# Designing an antibody Fv against the head-to-tail adaptor

Our target was the head-to-tail adaptor: MNARDELAKLLFIVDNVGAPDPEHEWEILTRHSPTHTEYVYTMADALITAGYQKPRQVTTEEELDDLPPGSVVLSLSYLGQPSGQRISFQRWADGDWHRGARSGSTHPDNFLPATVLHEPEADK

Here is the starting Fv, its heavy chain (HC) and light chain (LC) each numbered sequentially: VH: EVKLHQSGAELVNPGASVKISCKAPGYPFGLFSIEWVKQRPGHGLEWIGEIFLGNGDTNYNEKFKDKATFTADTSSNTAYMQLSSLTSDDSAVYYCAKFLLVYWGQGTTVTVSS VL: DIELTQSPSSMYASLGERVTITCKASQDIDDVLNWFQQKPGKSPKTLIYHATNLMDGVPSRFSGSGSGQDYSLIISSLEFEDMGIYYCLQAYSLPGTFGGGTKLELK

Here is the predicted structure of the unmutated complex.
Amino acid sequence: MNARDELAKLLFIVDNVGAPDPEHEWEILTRHSPTHTEYVYTMADALITAGYQKPRQVTTEEELDDLPPGSVVLSLSYLGQPSGQRISFQRWADGDWHRGARSGSTHPDNFLPATVLHEPEADK
Amino acid sequence: EVKLHQSGAELVNPGASVKISCKAPGYPFGLFSIEWVKQRPGHGLEWIGEIFLGNGDTNYNEKFKDKATFTADTSSNTAYMQLSSLTSDDSAVYYCAKFLLVYWGQGTTVTVSS
Amino acid sequence: DIELTQSPSSMYASLGERVTITCKASQDIDDVLNWFQQKPGKSPKTLIYHATNLMDGVPSRFSGSGSGQDYSLIISSLEFEDMGIYYCLQAYSLPGTFGGGTKLELK
């Protein structure tokens, strides 16, 4: 399945989170109601044209070092402990990572792996 | 748990029209279908058709294509079914449903006076 | 249209009894079959989707089986609250269609 197909299916799944099996529903609709799934493809194509990409995981400090200042990541853990909430970490102009808007920096080991939420060029 | 909320019961005259609403939970893009089902006392259930809220596209059971008309308001995630030229055969409970008939609304009773 | 032939149309069963309700499709529907329960004056409540998958909050005494054209709903040990009417439906192709129902009554 190519990236276009994966993005279209993801858009559908997000809007159908209450369904017990939204991937199977996508397959059924594609068979008997193709104009519905074709519409979702038009949204996926528009997002691809606008430069949208599937959010990626970063798992290493080296991957974090490749993110420009202003990047934001989310983690379900901090200081080696699971969190019940997503915690945001932002890279500041000095190259260090901070939890939210807190002035103290934190080491990447405290919050990896993380999901990239914002990467400054990714908004374009 | 998905909650579909339908408009209240209707008592209508023969030959009139009625419009039933079905409000779904708010979703970012409206990329889901609302389906409509008729149930009469002593009769089975009948699928009337569906509307995709994203683009307003519809599929009708051929049996109901001259009876039912679907519309939607994507800003409120509300689907509508209008039944026209009402007769006593249209007296029934009408359900909306979602996710290929997995979740059902509470039903709307339509009574066509004789 | 795909016909669903549901059997039996009604039955009596005792508490604790194993109950089996069947649904036969006029063609292969690739497991796109749901089972739902309807109590008097209430809306349908889905029990099983995709032939075998139990909906959240439905007691584990309910199960679904079958494939192709032949499907079953099984209640392993009947409880008082299980009385009502049971239906199958297929969403494999348009129009969706329904079985005739099975009224389940306490003996």

Every structure and outcome here was computed rather than measured, so real binding may differ.

## The heavy-chain loops

The first mutant had serine in place of HC Asp57, in CDR-H2, and it ranked higher than the starting design. The aspartate had hydrogen-bonded to target Thr35 and rested against target His36. Serine bonded directly to that histidine, as did HC Glu50, which let go of target Ser33, while HC Ser33 lost its own bond to the histidine. A small, neutral hydroxyl may have suited this network better than another acid. This mutant became the baseline, the design on which further changes were made and judged.

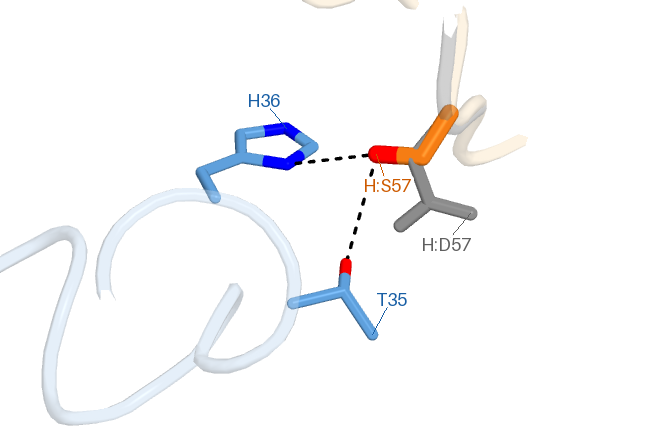
Serine (orange) in place of HC Asp57 (gray), with target Thr35 and His36 in blue. Dashes in these pictures mark polar contacts in a single prediction; the text follows the consensus of the predictions, so the two can differ.

Staying in that loop, we come to methionine in place of HC Phe52. Predicted affinity fell. The phenylalanine had lain against both His36 and Tyr39 on a target helix, whereas methionine kept only the histidine. A flat, rigid ring probably fitted these aromatic neighbours better than a flexible chain, and the baseline kept it.

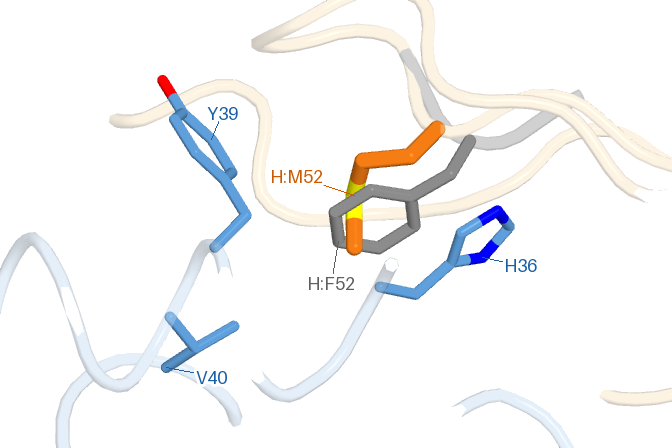
Methionine in place of HC Phe52, with target His36, Tyr39 and Val40.

Over in CDR-H1, leucine in place of HC Phe29 was predicted to be harmless. Like phenylalanine, it touched target Asp15 and Met43 and made a backbone hydrogen bond to the aspartate. Another hydrophobic side chain could apparently do this job, but without a gain the change was not kept.

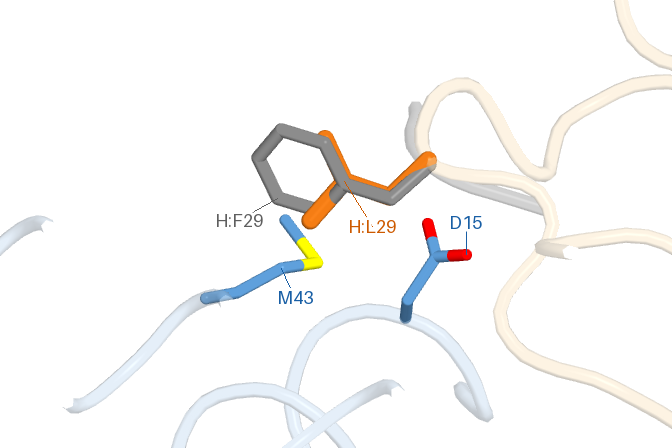
Leucine in place of HC Phe29, with target Asp15 and Met43.

Now to CDR-H3. With histidine in place of HC Phe99, predicted affinity rose. The phenylalanine had sat among target Asn16, Gly18, Ala19 and Glu25, fairly polar company for a hydrocarbon ring. Histidine gave up the glycine contact, kept the others and added a hydrogen bond to the glutamate. Nearby, HC Tyr103 gained a bond to the backbone of target Gly18 and settled against target Pro20. The likely advantage was a ring that could both fill space and donate a hydrogen bond. HC His99 joined Ser57 in the baseline.

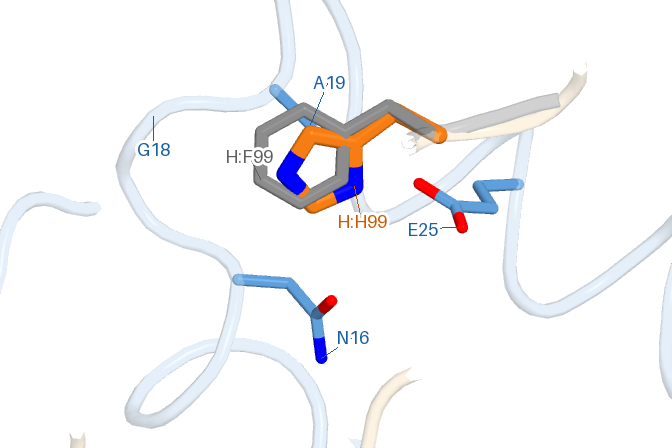
Histidine in place of HC Phe99, with the old binder overlaid on the new pose beside target Asn16, Gly18, Ala19 and Glu25.

On this new baseline, leucine in place of HC Phe29 came up again, and the ranking hardly moved. Leucine held on to target Asp15 but this time lost target Met43, while HC Tyr27 picked up target Asn16. Those shifts may have offset each other. Phenylalanine stayed.

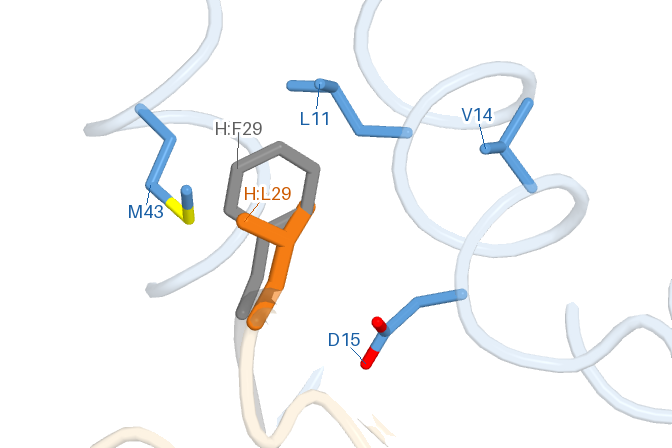
Leucine in place of HC Phe29, with target Leu11, Val14, Asp15 and Met43.

The next mutant combined tryptophan in place of HC Val102 with valine in place of HC Tyr103, both in CDR-H3. It ranked far lower and was dropped. Tryptophan preserved the contact with target Pro20 and also reached target Ala19. The new valine, however, had no lasting hold on the target, so the tyrosine's bond to target Gly18 and its contact with the proline were gone. Either that loss or the tryptophan's bulk could have been responsible, and we cannot separate them.

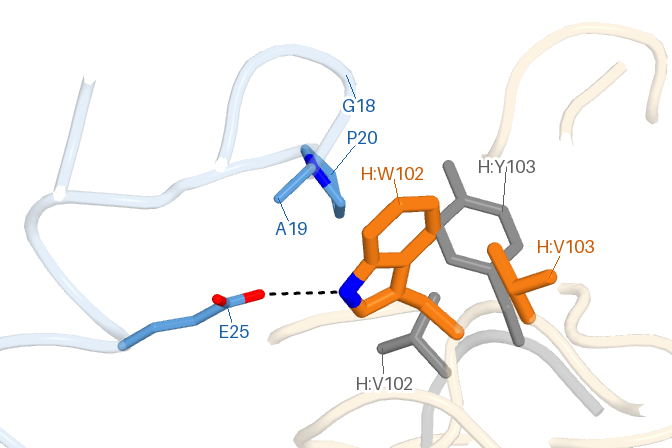
Tryptophan in place of HC Val102 and valine in place of HC Tyr103, with target Gly18, Ala19, Pro20 and Glu25.

## The loops facing the target's helices

Turning to CDR-L1, glutamate in place of LC Val32 left predicted affinity about level. Valine had leaned on target Ile28. Glutamate did too, and it also reached target His24 and hydrogen-bonded to it. Why no gain? Perhaps the bond only repaid the cost of drawing a charged group out of water. The baseline kept valine.

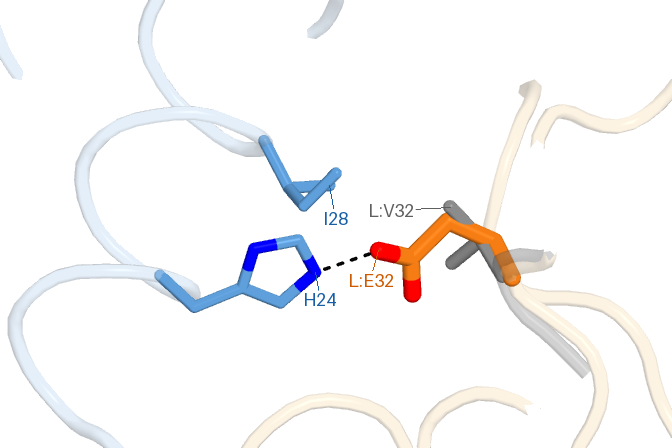
Glutamate in place of LC Val32, with the old binder overlaid on the new pose beside target His24 and Ile28.

Back in CDR-H1, threonine in place of HC Leu31 was predicted to be very harmful. Leucine had nestled among target Leu11, Asp15, Tyr39, Val40 and Met43, its backbone bonded to target Asp15 and Asn16. Threonine added hydrogen bonds to target Asp15, Asn16 and His36, but it no longer reached target Leu11, and HC Phe52 came away from target Tyr39. Extra polar bonds, it seems, could not make up for poorer filling of a largely hydrophobic pocket. Leucine remained.

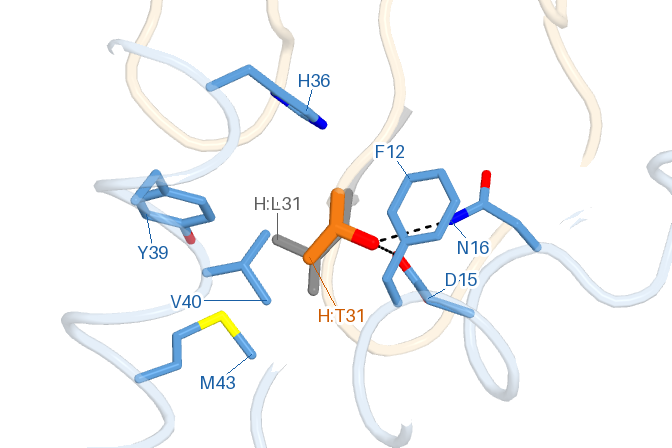
Threonine in place of HC Leu31, with target Phe12, Asp15, Asn16, His36, Tyr39, Val40 and Met43.

Then came tyrosine in place of HC Gly54, in CDR-H2, together with methionine in place of LC Tyr92, in CDR-L3. Predicted affinity fell sharply. The glycine's backbone bond to target Tyr39 gave way to side-chain contacts with target Tyr39 and Met43, and HC Leu31 lost touch with that same target tyrosine. Meanwhile, LC Tyr92 had lain against target Arg31 and bonded to it through the backbone, whereas methionine only grazed target Ile28, Arg31 and His32. With both sites disturbed, neither change could be singled out, and neither was kept.

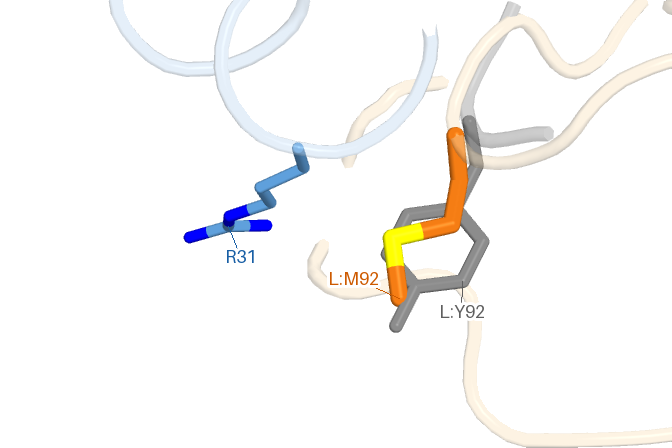
Methionine in place of LC Tyr92, with target Arg31.

A mutant with arginine in place of HC Phe52 ranked far lower than the baseline. Notice that arginine still touched target His36 and Tyr39, and even bonded to the histidine's backbone. But its neighbours suffered: HC Gly54 lost its bond to target Tyr39, and HC Ser57 its bond to target His36. Reaching the right partners was apparently not enough, and a long, charged chain may have unsettled a loop that the ring had supported. The change was discarded.

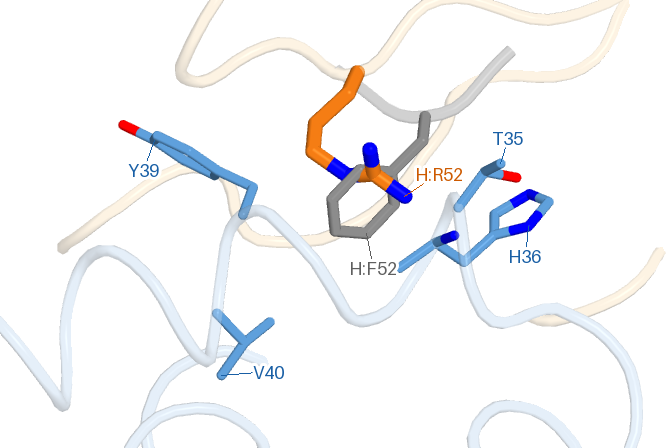
Arginine in place of HC Phe52, with target Thr35, His36, Tyr39 and Val40.

Pairing leucine in place of HC Phe29 with threonine in place of HC Phe52 was predicted to be strongly harmful. As before, leucine kept target Asp15 and lost target Met43. Threonine touched target His36 but not Tyr39, which also lost its bond from HC Gly54. Because the leucine alone had been harmless on this very baseline, threonine was the likely cause. Methionine, arginine and threonine thus all pointed to a preference for the aromatic ring, and the baseline stood.

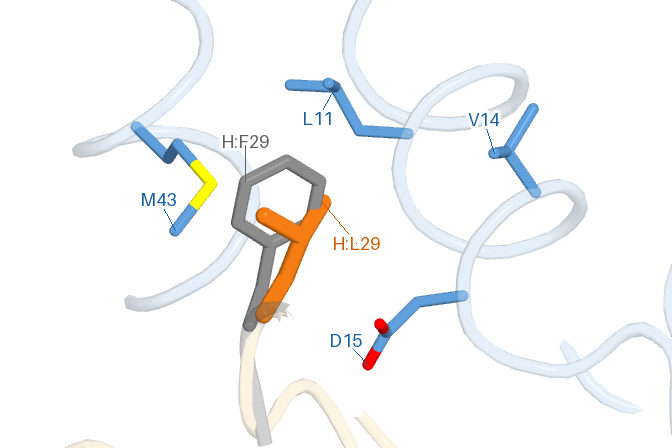
Leucine in place of HC Phe29 in the paired mutant, with target Leu11, Val14, Asp15 and Met43.

## Around target Arg31, His32 and His36

In CDR-L3, isoleucine in place of LC Ala91 was predicted to be harmless. Both residues made the same backbone hydrogen bond to target His32, and the larger side chain found no new partner, which probably explains the unchanged ranking. Alanine was retained.

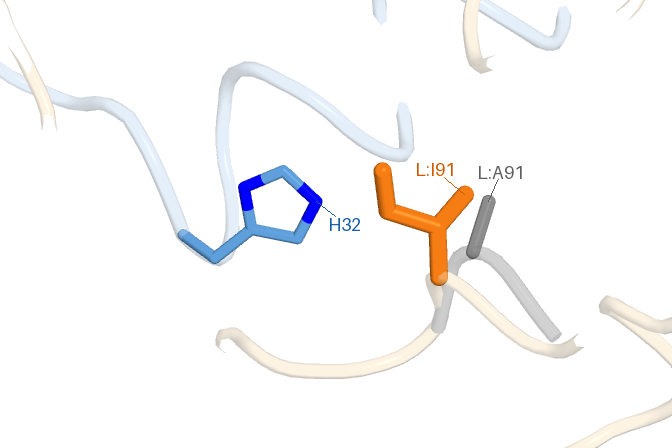
Isoleucine in place of LC Ala91, with target His32.

Next, consider isoleucine in place of HC Ser33, in CDR-H1, along with phenylalanine in place of HC Leu53, in CDR-H2. Predicted affinity rose. The serine had only brushed target His36, whereas isoleucine sat against both that histidine and target Leu29. Around it, HC Asn59 gained a hydrogen bond to the histidine, and HC Glu50 regained its bond to target Ser33. Neither residue at HC position 53 made sustained contact with the target. Better hydrophobic filling by isoleucine is therefore the natural reading, but it was never tested alone, and phenylalanine might have helped indirectly. Both changes entered the baseline.

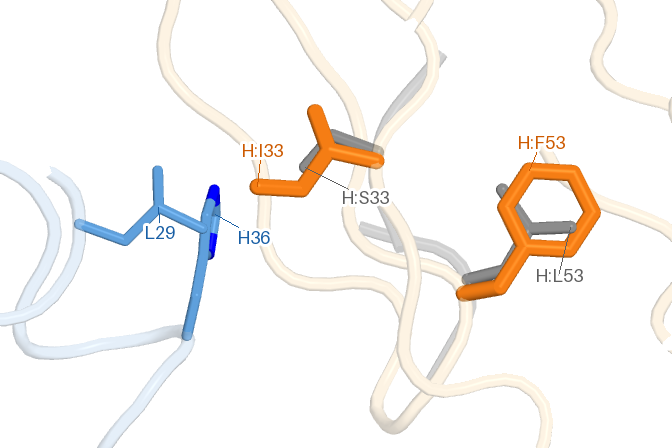
Isoleucine in place of HC Ser33 and phenylalanine in place of HC Leu53, with target Leu29 and His36.

With phenylalanine in place of LC Leu94, in CDR-L3, the design ranked lower. The ring kept leucine's contact with target His32, and a backbone bond to it appeared. Across in the heavy chain, HC Asn59 lost its bond to target His36, and HC Leu100 traded target Glu25 for target Leu29 and His32. The extra bulk may have displaced its neighbours, although these mixed gains and losses gave no clear explanation. Leucine stayed.

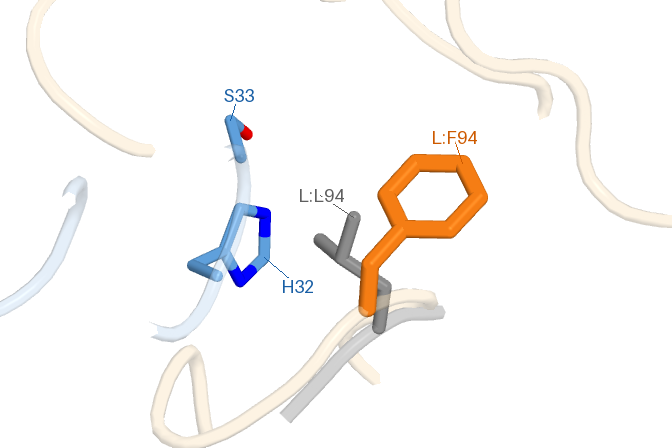
Phenylalanine in place of LC Leu94, with target His32 and Ser33.

In the same loop, serine in place of LC Tyr92 made little difference to predicted affinity. Tyrosine's packing and backbone bond with target Arg31 were replaced by a hydrogen bond from the serine, and LC Asp30 formed a salt bridge with the arginine. One way of holding that residue seemed about as good as the other, and the change was not carried forward.

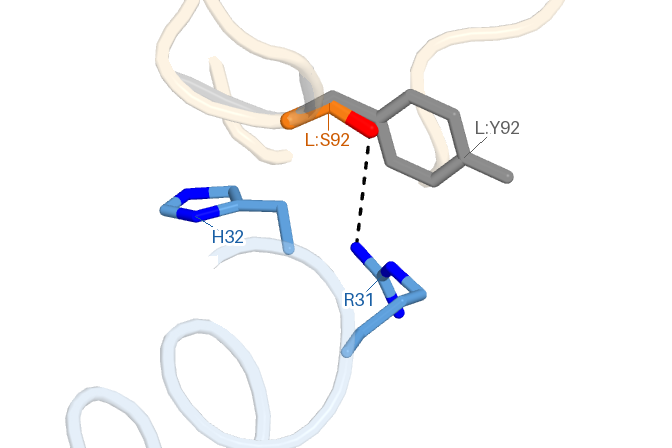
Serine in place of LC Tyr92, with the old binder overlaid on the new pose beside target Arg31 and His32.

## The whole interface

So where did we end up? The best design carried HC Ile33, Phe53, Ser57 and His99, with the light chain unchanged. It ranked far higher than the start, and its interface was predicted with confidence.

Here is its sequence: VH: EVKLHQSGAELVNPGASVKISCKAPGYPFGLFIIEWVKQRPGHGLEWIGEIFFGNGSTNYNEKFKDKATFTADTSSNTAYMQLSSLTSDDSAVYYCAKHLLVYWGQGTTVTVSS VL: DIELTQSPSSMYASLGERVTITCKASQDIDDVLNWFQQKPGKSPKTLIYHATNLMDGVPSRFSGSGSGQDYSLIISSLEFEDMGIYYCLQAYSLPGTFGGGTKLELK

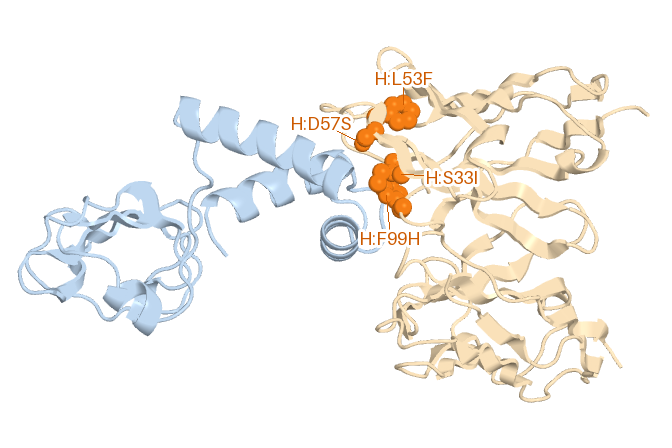
The final complex, with the target in pale blue, the binder in pale orange and the side chains that differ from the start as orange spheres.

What should you take away about this target? The predictions favored a hydrophobic core against its helices: leucine at HC 31 among target Leu11, Tyr39, Val40 and Met43, and an aromatic ring at HC 52 against target His36 and Tyr39. They also favored isoleucine at HC 33 beside target Leu29, at least in company with HC Phe53. Around that core they preferred well-placed polar groups, with a small hydroxyl at HC 57 for target His36 and a hydrogen-bonding ring at HC 99 for target Glu25. HC 29 and LC 32, 91 and 92 each tolerated an alternative without benefit.

The predictions argued against a short polar residue at HC 31, losing the ring at HC 52, or adding one at LC 94. They also favored leaving HC Val102 and Tyr103 beside the target loop from Gly18 to Pro20, and keeping HC Gly54, though that evidence came only from paired changes. Above all, added hydrogen bonds did not rescue predicted affinity when they came at the expense of the hydrophobic core.